The target was the fibulin C-terminal Ig-like domain-containing protein from Euteleostomi.

Target sequence: MDSRPCRHMPKTISFHYLPLPSNLKTPITLFRMATASAPGRPGPNSLRFGIVGGNSRGHFVMQRSDRQTGELILVQTLEGPQTLEVDVDMSEYLDRSFQANHVSKVTIFVSPYDF

Starting minibinder sequence: MLTEEQRRALRRLARLLERYFDEEDIELKVVDIEEIEEGGPVFARIRPESPKPLVFFALIDPDLREAHVLVYDREENRYRFLRVEDDEIEEEEL

This is the structural model for those sequences.
Amino acid sequence: MDSRPCRHMPKTISFHYLPLPSNLKTPITLFRMATASAPGRPGPNSLRFGIVGGNSRGHFVMQRSDRQTGELILVQTLEGPQTLEVDVDMSEYLDRSFQANHVSKVTIFVSPYDF
Amino acid sequence: MLTEEQRRALRRLARLLERYFDEEDIELKVVDIEEIEEGGPVFARIRPESPKPLVFFALIDPDLREAHVLVYDREENRYRFLRVEDDEIEEEEL
């Protein structure tokens, strides 16, 4: 029996704010998600990374950079002034069973000015 | 229209960046100031007084406790992201 006190990985949310100039050259990594999940538990496909909101115009992709890290990448230029919110998810699975997830809500403020 | 507190926060941020980049021998001024929405975060461009390669884009949260800075080095074509809280700068890796 696992002797840990009633611990689990509930859904969690964090908020992040990024200022960008207009016409920033793409591709560029804007944000990284990584987990410090309990060691020895996750299998090889225990983490999934994805965009779960705010990508209807296709400005972003989410790519795994290694087993424990996902990167949010801007792949189309943005022109300001505008504010965008893109929601990214990191979900932990064990044997195809959902264990926990974290959502990062990334707010991007695009200046009307370029570099 | 910016409040006096917002202007003070931006000037303080510029001075903090001058110290963080003291090896660059850089003097910074705040330019191109825009409030994203009334009562919301303030966006500002911060630039060197002399021809230096660094350009800074800053966002200060409405409570004036946290700032987010994009640093672009034109000569190296490199970006760096900084988070500033309570006058401490933490550089984020990208």
């Amino acid at each position: 029996m696992d002797s840990r006190p009633c611990r689990h990985m509930p859904k969690t949310i964090s908020f992040h704010y990024l200022p960008l100039p207009s016409n920033l050259k793409t591709p560029i990594t804007l944000f990284r998600m990584a987990t410090a999940s309990a060691p020895g538990r996750p299998g090889p496909n225990s983490l999934r990374f994805g965009i779960v909101g705010g990508n209807s115009r296709g400005h972003f992709v989410m790519q795994r950079s290694d087993r424990q890290t996902g990167e949010l990448i801007l792949v189309q230029t943005l022109e300001g002034p505008q504010t965008l919110e893109v929601d990214v998810d990191m979900s932990e699975y064990l044997d195809r069973s959902f264990q926990a997830n974290h959502v990062s809500k990334v707010t991007i403020f695009v200046s009307p000015y370029d570099f | 229209m910016l409040t006096e507190e917002q202007r003070r926060a931006l000037r303080r941020l510029a001075r903090l960046l001058e110290r963080y980049f003291d090896e660059e021998d850089i003097e910074l001024k705040v330019v191109d100031i825009e409030e994203i929405e009334e009562g919301g975060p303030v966006f500002a461009r911060i630039r060197p007084e002399s021809p230096k390669p660094l350009v800074f884009f800053a966002l200060i949260d409405p409570d004036l406790r946290e700032a987010h800075v994009l640093v672009y080095d034109r000569e190296e074509n490199r970006y760096r992201f900084l988070r500033v809280e309570d006058d401490e700068i933490e550089e984020e890796e990208l």

All structures and outcomes described here were computed, not measured by experiment.

## Design 1: E34L/Y72V/L94D

In the starting binder, loop residue E34 grazed target P81 and P112, strand residue Y72 rested against target F115, and the terminal L94 made a backbone hydrogen bond to target R32. E34L/Y72V/L94D was predicted to weaken binding. No reliable pose emerged, so the loss could not be traced to one substitution. The starting design remained the parent sequence.

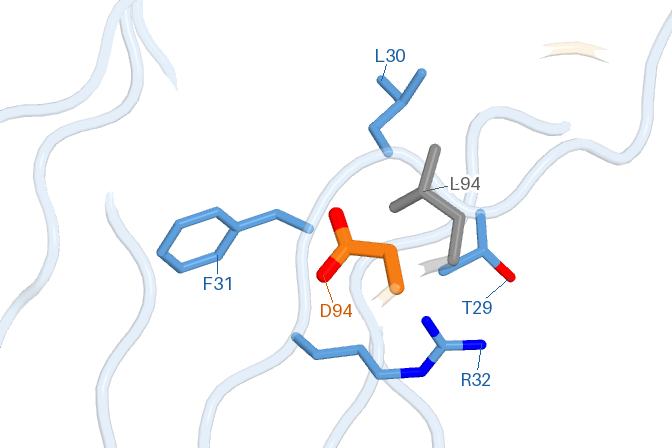
L94D overlaid on the parent pose near target T29, L30, F31 and R32, with the old side chain gray, the new one orange and target residues blue. Each close-up shows one of several predicted models, with close polar atoms joined by dashes; the text goes by what most predictions agree on, which may be fewer bonds.

## Design 2: F43L/A58L

On neighboring binder strands, F43 lay against target P19 and S111, while A58 only brushed P19. F43L/A58L registered as probably neutral for affinity and was not kept. L43 retained both partners and added target F109, L58 stayed marginal, and binder L94 picked up target F31. Position 43 apparently did not require an aromatic ring.

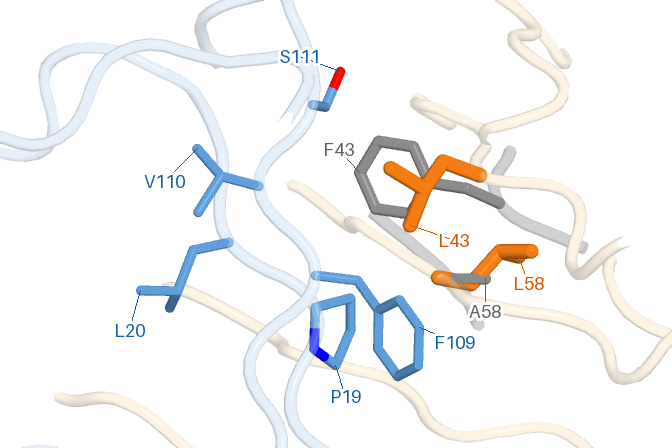
F43L and A58L with target P19, L20, F109, V110 and S111.

## Design 3: F43M/A58Y/Y79F

The same positions changed along with strand residue Y79, which contacted target L24, I28 and F115. The modelled interaction of F43M/A58Y/Y79F kept about the strength of the parent sequence, which stayed in place. The pose shifted: M43 met target P19 and F109, F79 traded F115 for L20, and Y58 found no steady partner. Binder R45 lost its hydrogen bond to the target D114 backbone but gained packing on F115, so gains and losses may have cancelled.

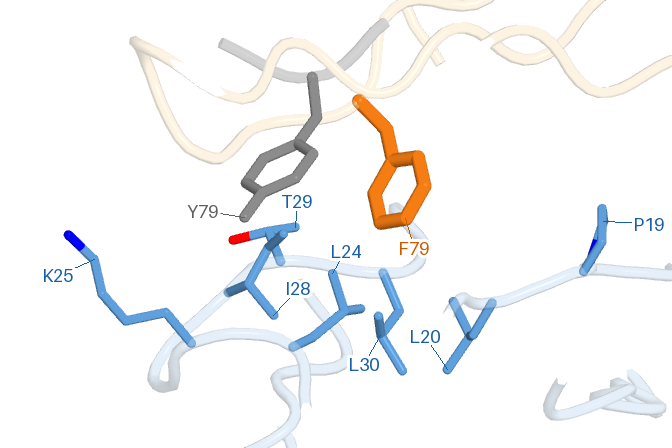
Y79F with target P19, L20, L24, K25, I28, T29 and L30.

## Design 4: F57Y/H68F/Y72F

Among the binder's strand residues, F57 contacted target P21, S111 and F115, H68 contacted Y17, and Y72 contacted F115. Incorporating F57Y/H68F/Y72F was expected to reduce affinity. The complex could not be modelled with confidence. A hydroxyl at 57 may have been hard to bury, or position 68 may have needed a polar group.

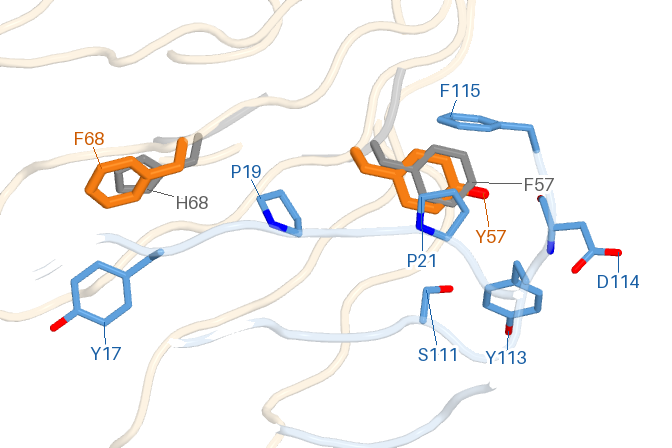
F57Y and H68F with target Y17, P19, P21, S111, Y113, D114 and F115.

## Design 5: P41S/L70Y/L94I

Binder loop residue P41 touched target F109, strand residue L70 sat against target L20, P21 and F115, and L94 bonded to R32 through its backbone. With P41S/L70Y/L94I, predicted binding deteriorated sharply, and there was no dependable pose. Tyrosine may have crowded the space that L70 filled, although losing the proline could also have loosened its loop.

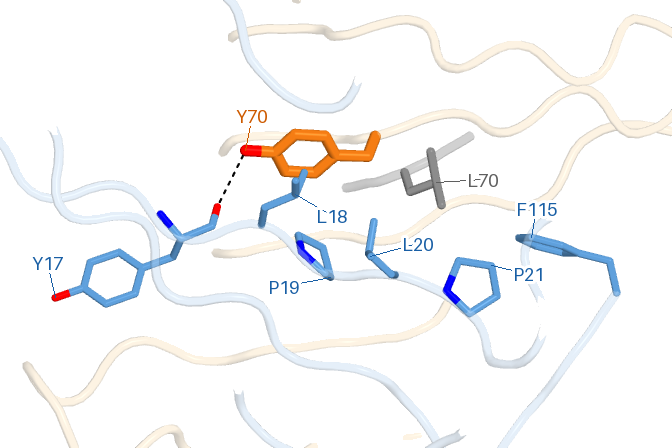
L70Y with target Y17, L18, P19, L20, P21 and F115.

## Design 6: L59Y/Y72R

Binder L59, on the same strand as F57, lay against target Y17, P19 and F109, and Y72 lay against F115. With L59Y/Y72R, the binder was predicted to hold the target far less tightly. Its placement was uncertain. The hydrophobic site around L59 may have had too little room for tyrosine, but that substitution was not tested alone.

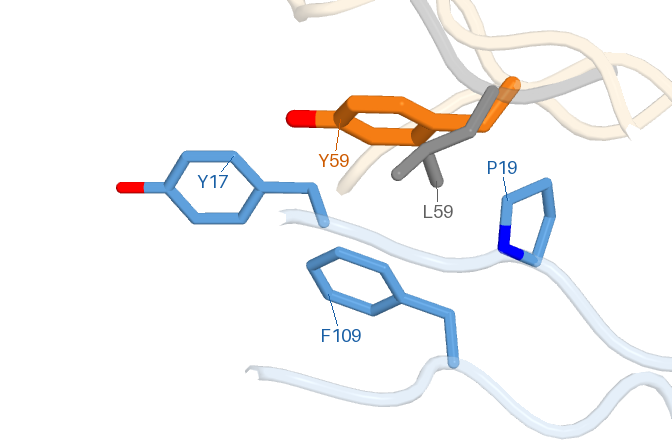
L59Y with target Y17, P19 and F109.

## Design 7: D32I/A58V

Binder loop residue D32 leaned on target Y113, and A58 was barely in reach of target P19. In the calculations, D32I/A58V weakened binding greatly and gave no trustworthy pose. Since larger side chains had been tolerated at 58, suspicion fell more on D32I, perhaps because aspartate helped shape the loop.

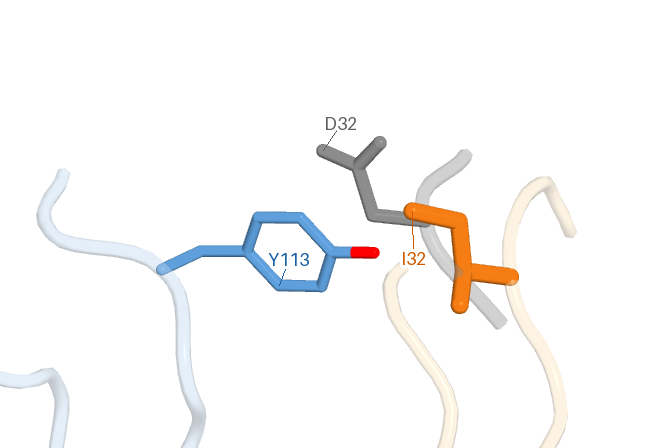
D32I with target Y113.

## Design 8: D32S/Y72K

Binder D32 and Y72 contacted target Y113 and F115, respectively, near the end of the target chain. D32S/Y72K was flagged for a possible loss of affinity. No convincing complex was obtained. Removing an acid and replacing a ring with lysine made this edge more positive and less aromatic, and either change could have mattered.

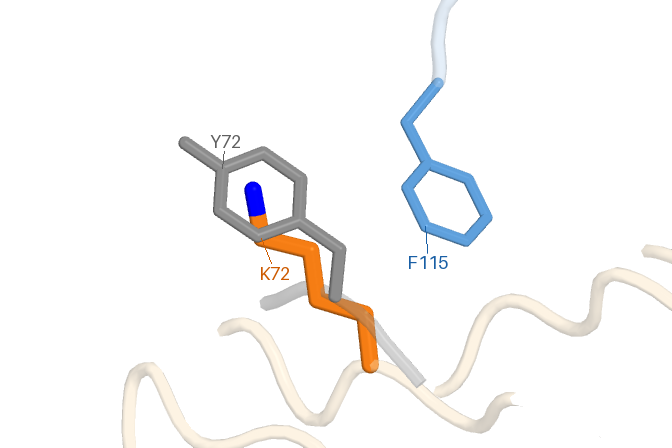
Y72K with target F115.

## Design 9: D32V/L59E

Binder D32 touched target Y113, while L59 covered target Y17, P19 and F109. The D32V/L59E variant lost much of its computed binding strength, and its pose was unresolved. Burying glutamate against those rings would probably be costly. However, every design that replaced D32 had fared worse, so the valine may have contributed.

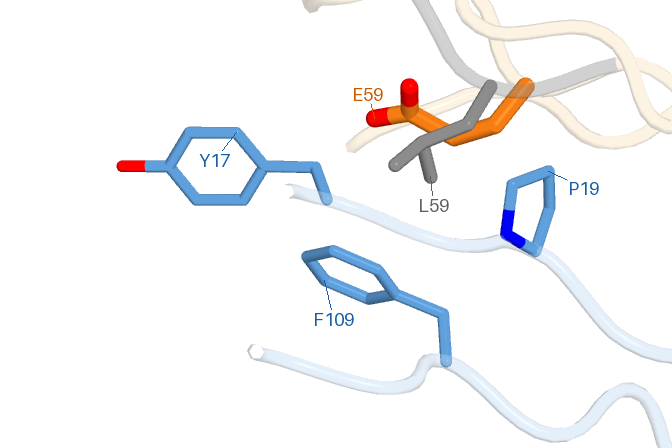
L59E with target Y17, P19 and F109.

## Design 10: E38V/F56L/F81W

Binder E38, in a loop, and F56, in a strand, had no steady target contact, while strand residue F81 touched target L18. Incorporating E38V/F56L/F81W was predicted to boost affinity greatly, and this became the parent sequence.

W81 spanned target L18, P19 and L20, whereas V38 and L56 remained out of contact. Elsewhere, binder F57 gained target D114, L59 gained L18 and D61 gained Y17, while L70 lost L20 and L94 lost its bond to R32. The broader indole plausibly covered this nonpolar stretch better, though indirect effects of the other substitutions could not be excluded.

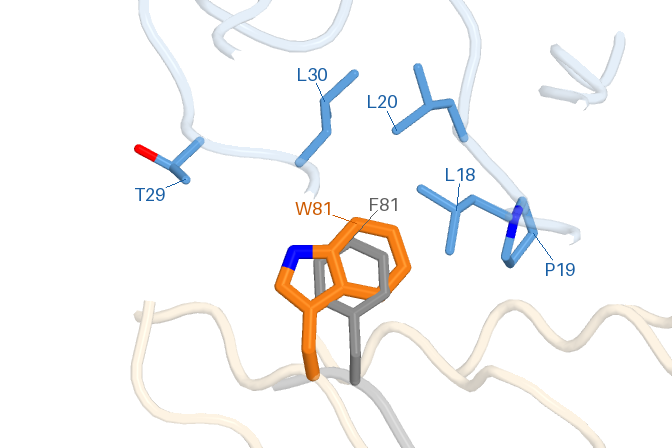
F81W with target L18, P19, L20, T29 and L30.

## Design 11: D61Y/H68N

In the new parent sequence, loop residue D61 touched target Y17, and H68 hydrogen-bonded to the Y17 backbone while contacting target L18. Predicted binding improved with D61Y/H68N, and both substitutions were carried forward. Y61 lay against target H16 as well as Y17, and N68 preserved the histidine's interactions. The added aromatic surface was a likely reason, with the smaller amide still satisfying the target backbone.

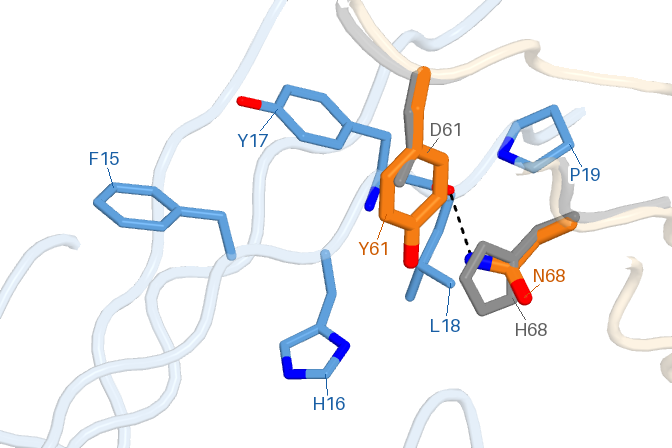
H68N and D61Y with target F15, H16, Y17, L18 and P19.

## Design 12: I36Y/W81Q

Binder loop residue I36 contacted target F109. W81 now covered target L18, P19, L20 and L30 and hydrogen-bonded to the T29 backbone. With I36Y/W81Q, the binder was expected to bind far more weakly, and no credible pose was found. Glutamine can donate a hydrogen bond but probably could not replace the indole's surface. The effect of Y36 was not separable.

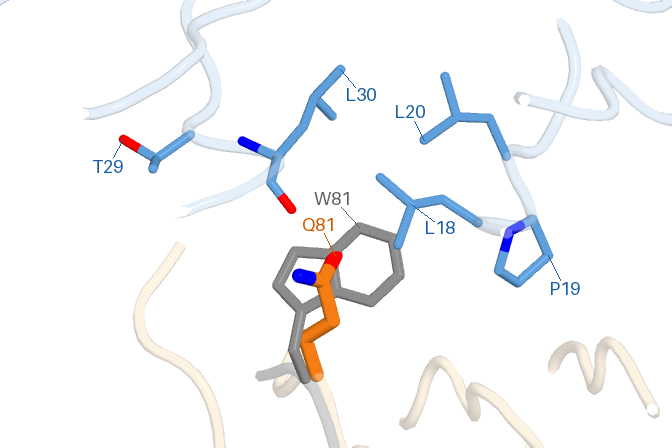
W81Q overlaid on the parent pose, with target L18, P19, L20, T29 and L30.

## Design 13: F57Y/P62V/L94S

Binder F57 sat among target P19, L20, P21, S111, Y113 and F115, loop residue P62 touched Y17, and L94 touched T29 and R32. F57Y/P62V/L94S was predicted to weaken binding substantially, leaving the pose in doubt. As in design 4, a hydroxyl may have fitted poorly in the enclosed site at 57, though other substitutions accompanied it both times.

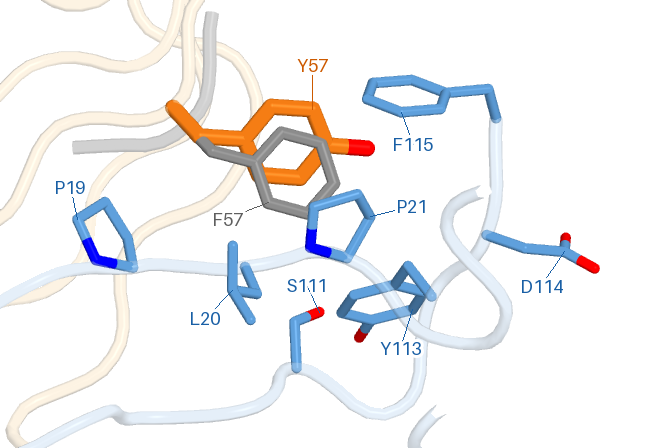
F57Y with target P19, L20, P21, S111, Y113, D114 and F115.

## Design 14: Y72R/Y79V/W81I

Binder Y72 contacted target F115, Y79 contacted L24, I28 and F115, and W81 bridged the target's L18 and L30 strands. Y72R/Y79V/W81I was flagged for a large predicted loss of affinity. R72 kept F115 and reached L24, but V79 retained only I28. I81 retained only L18 and lost the hydrogen bond to T29. The shorter side chains probably left this hydrophobic patch uncovered, which new contacts from binder L70 to target P19 and L20 did not offset.

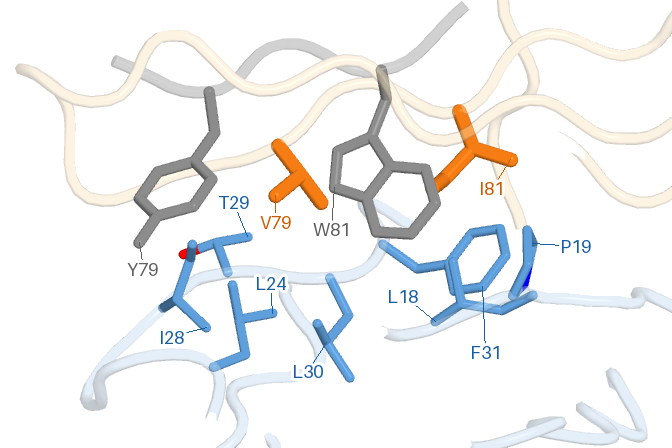
W81I and Y79V with target L18, P19, L24, I28, T29, L30 and F31.

## Design 15: A58Y/E93Q

Binder A58 skimmed target P19, and E93, on the last strand, made a backbone hydrogen bond to target R32. The modelled interaction of A58Y/E93Q was much weaker than that of the parent sequence and had no well-defined pose. The contacts did not explain this, since glutamine keeps the same backbone and Y58 had been tolerated in design 3. Losing negative charge near R32 was one possibility.

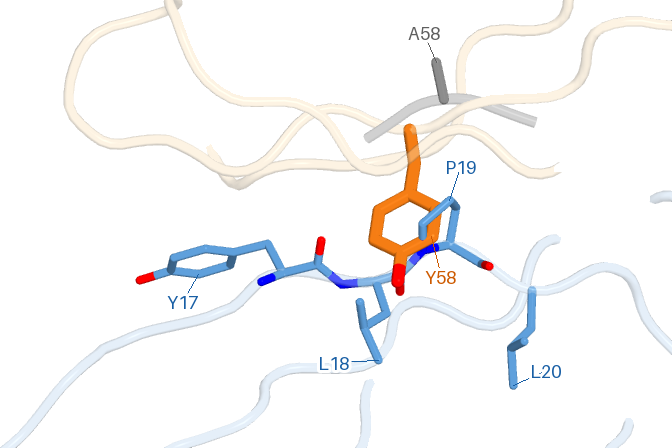
A58Y overlaid on the parent pose, with target Y17, L18, P19 and L20.

## Design 16: R47F/Y61R/L94F

Binder strand residue R47 grazed target F115, Y61 lay on H16 and Y17, and L94 touched T29 and R32. Incorporating R47F/Y61R/L94F was expected to cut affinity severely. Without a reliable pose, the cause remained open. Arginine may have replaced the ring at 61 poorly, or phenylalanine may have been too bulky at the terminus.

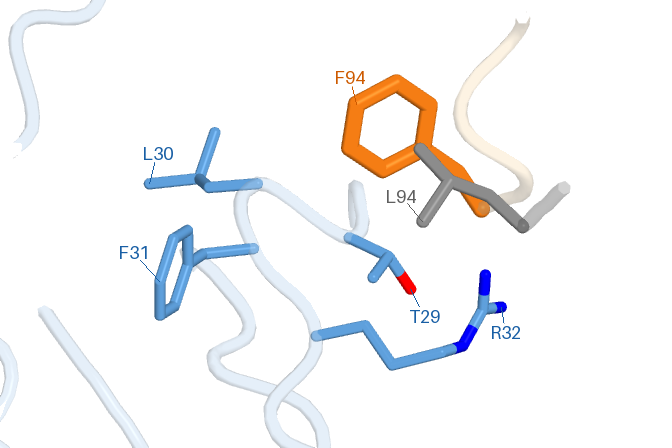
L94F overlaid on the parent pose, with target T29, L30, F31 and R32.

## Design 17: F43H/R74L

Binder F43 contacted target P19, F109 and S111, and loop residue R74 hydrogen-bonded to the target F115 backbone. Computed binding declined with F43H/R74L. H43 kept only F109, and L74 lost the bond and scarcely reached F115. Binder F57 and Y79 also shed contacts, although L70 gained target P21. Given that leucine and methionine had been tolerated at 43, histidine may have been too polar, with the lost hydrogen bond adding to the cost.

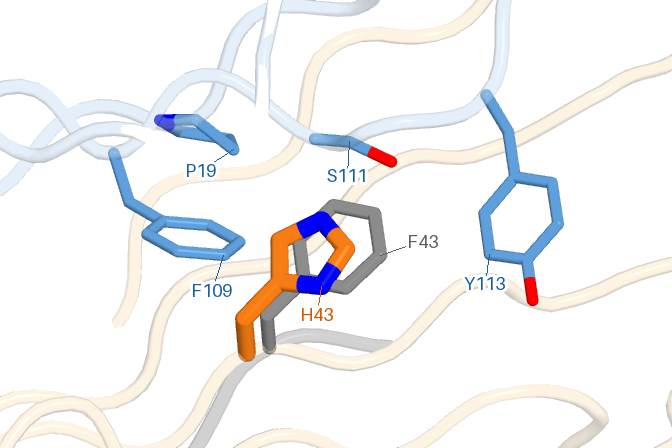
F43H with target P19, F109, S111 and Y113.

## Design 18: E34M/P62M/N68H

In the binder's loops, E34 now touched target F109 and P62 touched Y17, while N68 bonded to the Y17 backbone and contacted L18. With E34M/P62M/N68H, the binder was predicted to bind far less avidly and could not be placed confidently. Histidine had served at 68 in earlier parent sequences, which pointed tentatively to the loop substitutions. P62 may have helped hold Y61 in position.

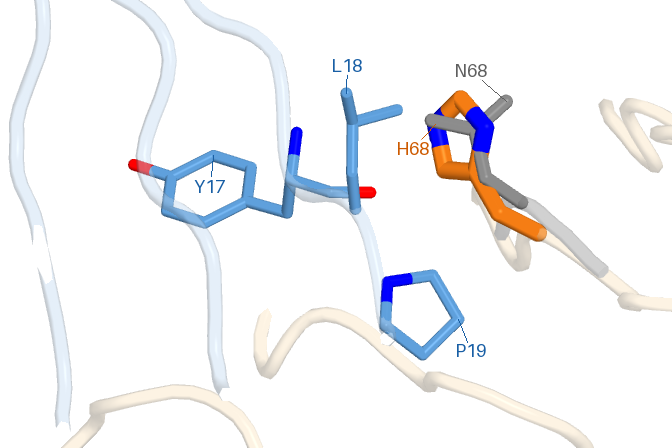
N68H overlaid on the parent pose, with target Y17, L18 and P19.

## Design 19: F57M/D87G/L94A

Binder F57 contacted target P19, L20, P21, S111, Y113 and F115, loop residue D87 had no steady partner, and L94 touched T29 and R32. F57M/D87G/L94A was predicted to strengthen binding and became the parent sequence.

M57 kept its predecessor's partners except L20, A94 lay against target I28, and G87 made no steady contact. Binder L70 gained target P21, and R83 hydrogen-bonded to the L30 backbone, although it also approached the like-charged R32. Flexible methionine and a smaller terminal residue may have let the binder settle closer, but no substitution was isolated.

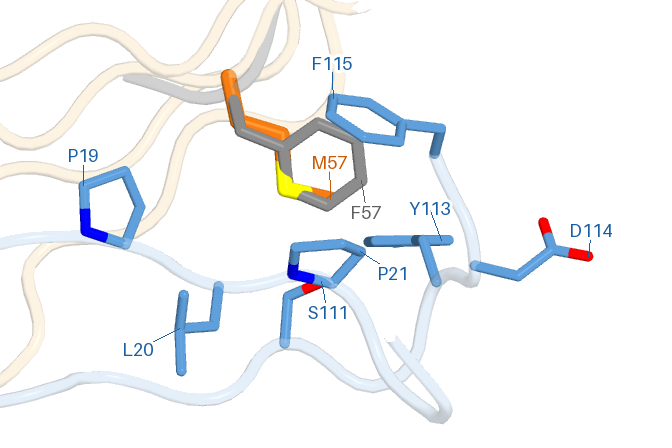
F57M with target P19, L20, P21, S111, Y113, D114 and F115.

## What the predictions favored

Design 19 was the best overall, with a confidently modelled interface and far better predicted binding than the start. It carried E38V/F56L/F57M/D61Y/H68N/F81W/D87G/L94A.

Final sequence: MLTEEQRRALRRLARLLERYFDEEDIELKVVDIEEIEVGGPVFARIRPESPKPLVLMALIYPDLREANVLVYDREENRYRWLRVEDGEIEEEEA

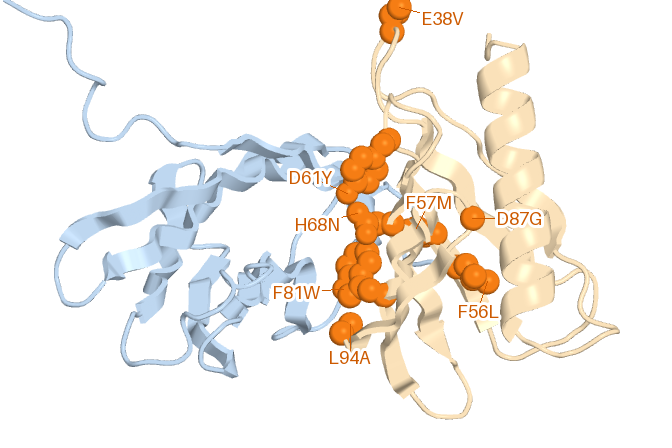
The final complex, with the target pale blue, the binder pale orange and side chains that differ from the start as orange spheres.

The predictions favored a hydrophobic binder sheet over target Y17 to P21, extending to F109, Y113 and F115. That meant phenylalanine, leucine or methionine at binder position 43, methionine or phenylalanine at 57, and leucine at 59 and 70. Large rings were favored around this core: tryptophan at 81 between target L18 and L30, an aromatic at 79 against L24 and I28, and tyrosines at 61 against H16 and Y17 and at 72 against F115.

Polar contacts lined the edges. In the final model, binder N68, W81 and R83 bonded to the target backbone at Y17, T29 and L30, and R45 and R47 did so at F115. Binder E92 formed a salt bridge with target R32, beside the backbone bond from E93, and a small residue sufficed at 94.

The predictions argued against polar or charged groups at binder positions 43, 57 and 59, tyrosine at 70, smaller side chains at 79 and 81, and replacing D32 or P62. Because substitutions were always combined, each of these preferences remained an inference.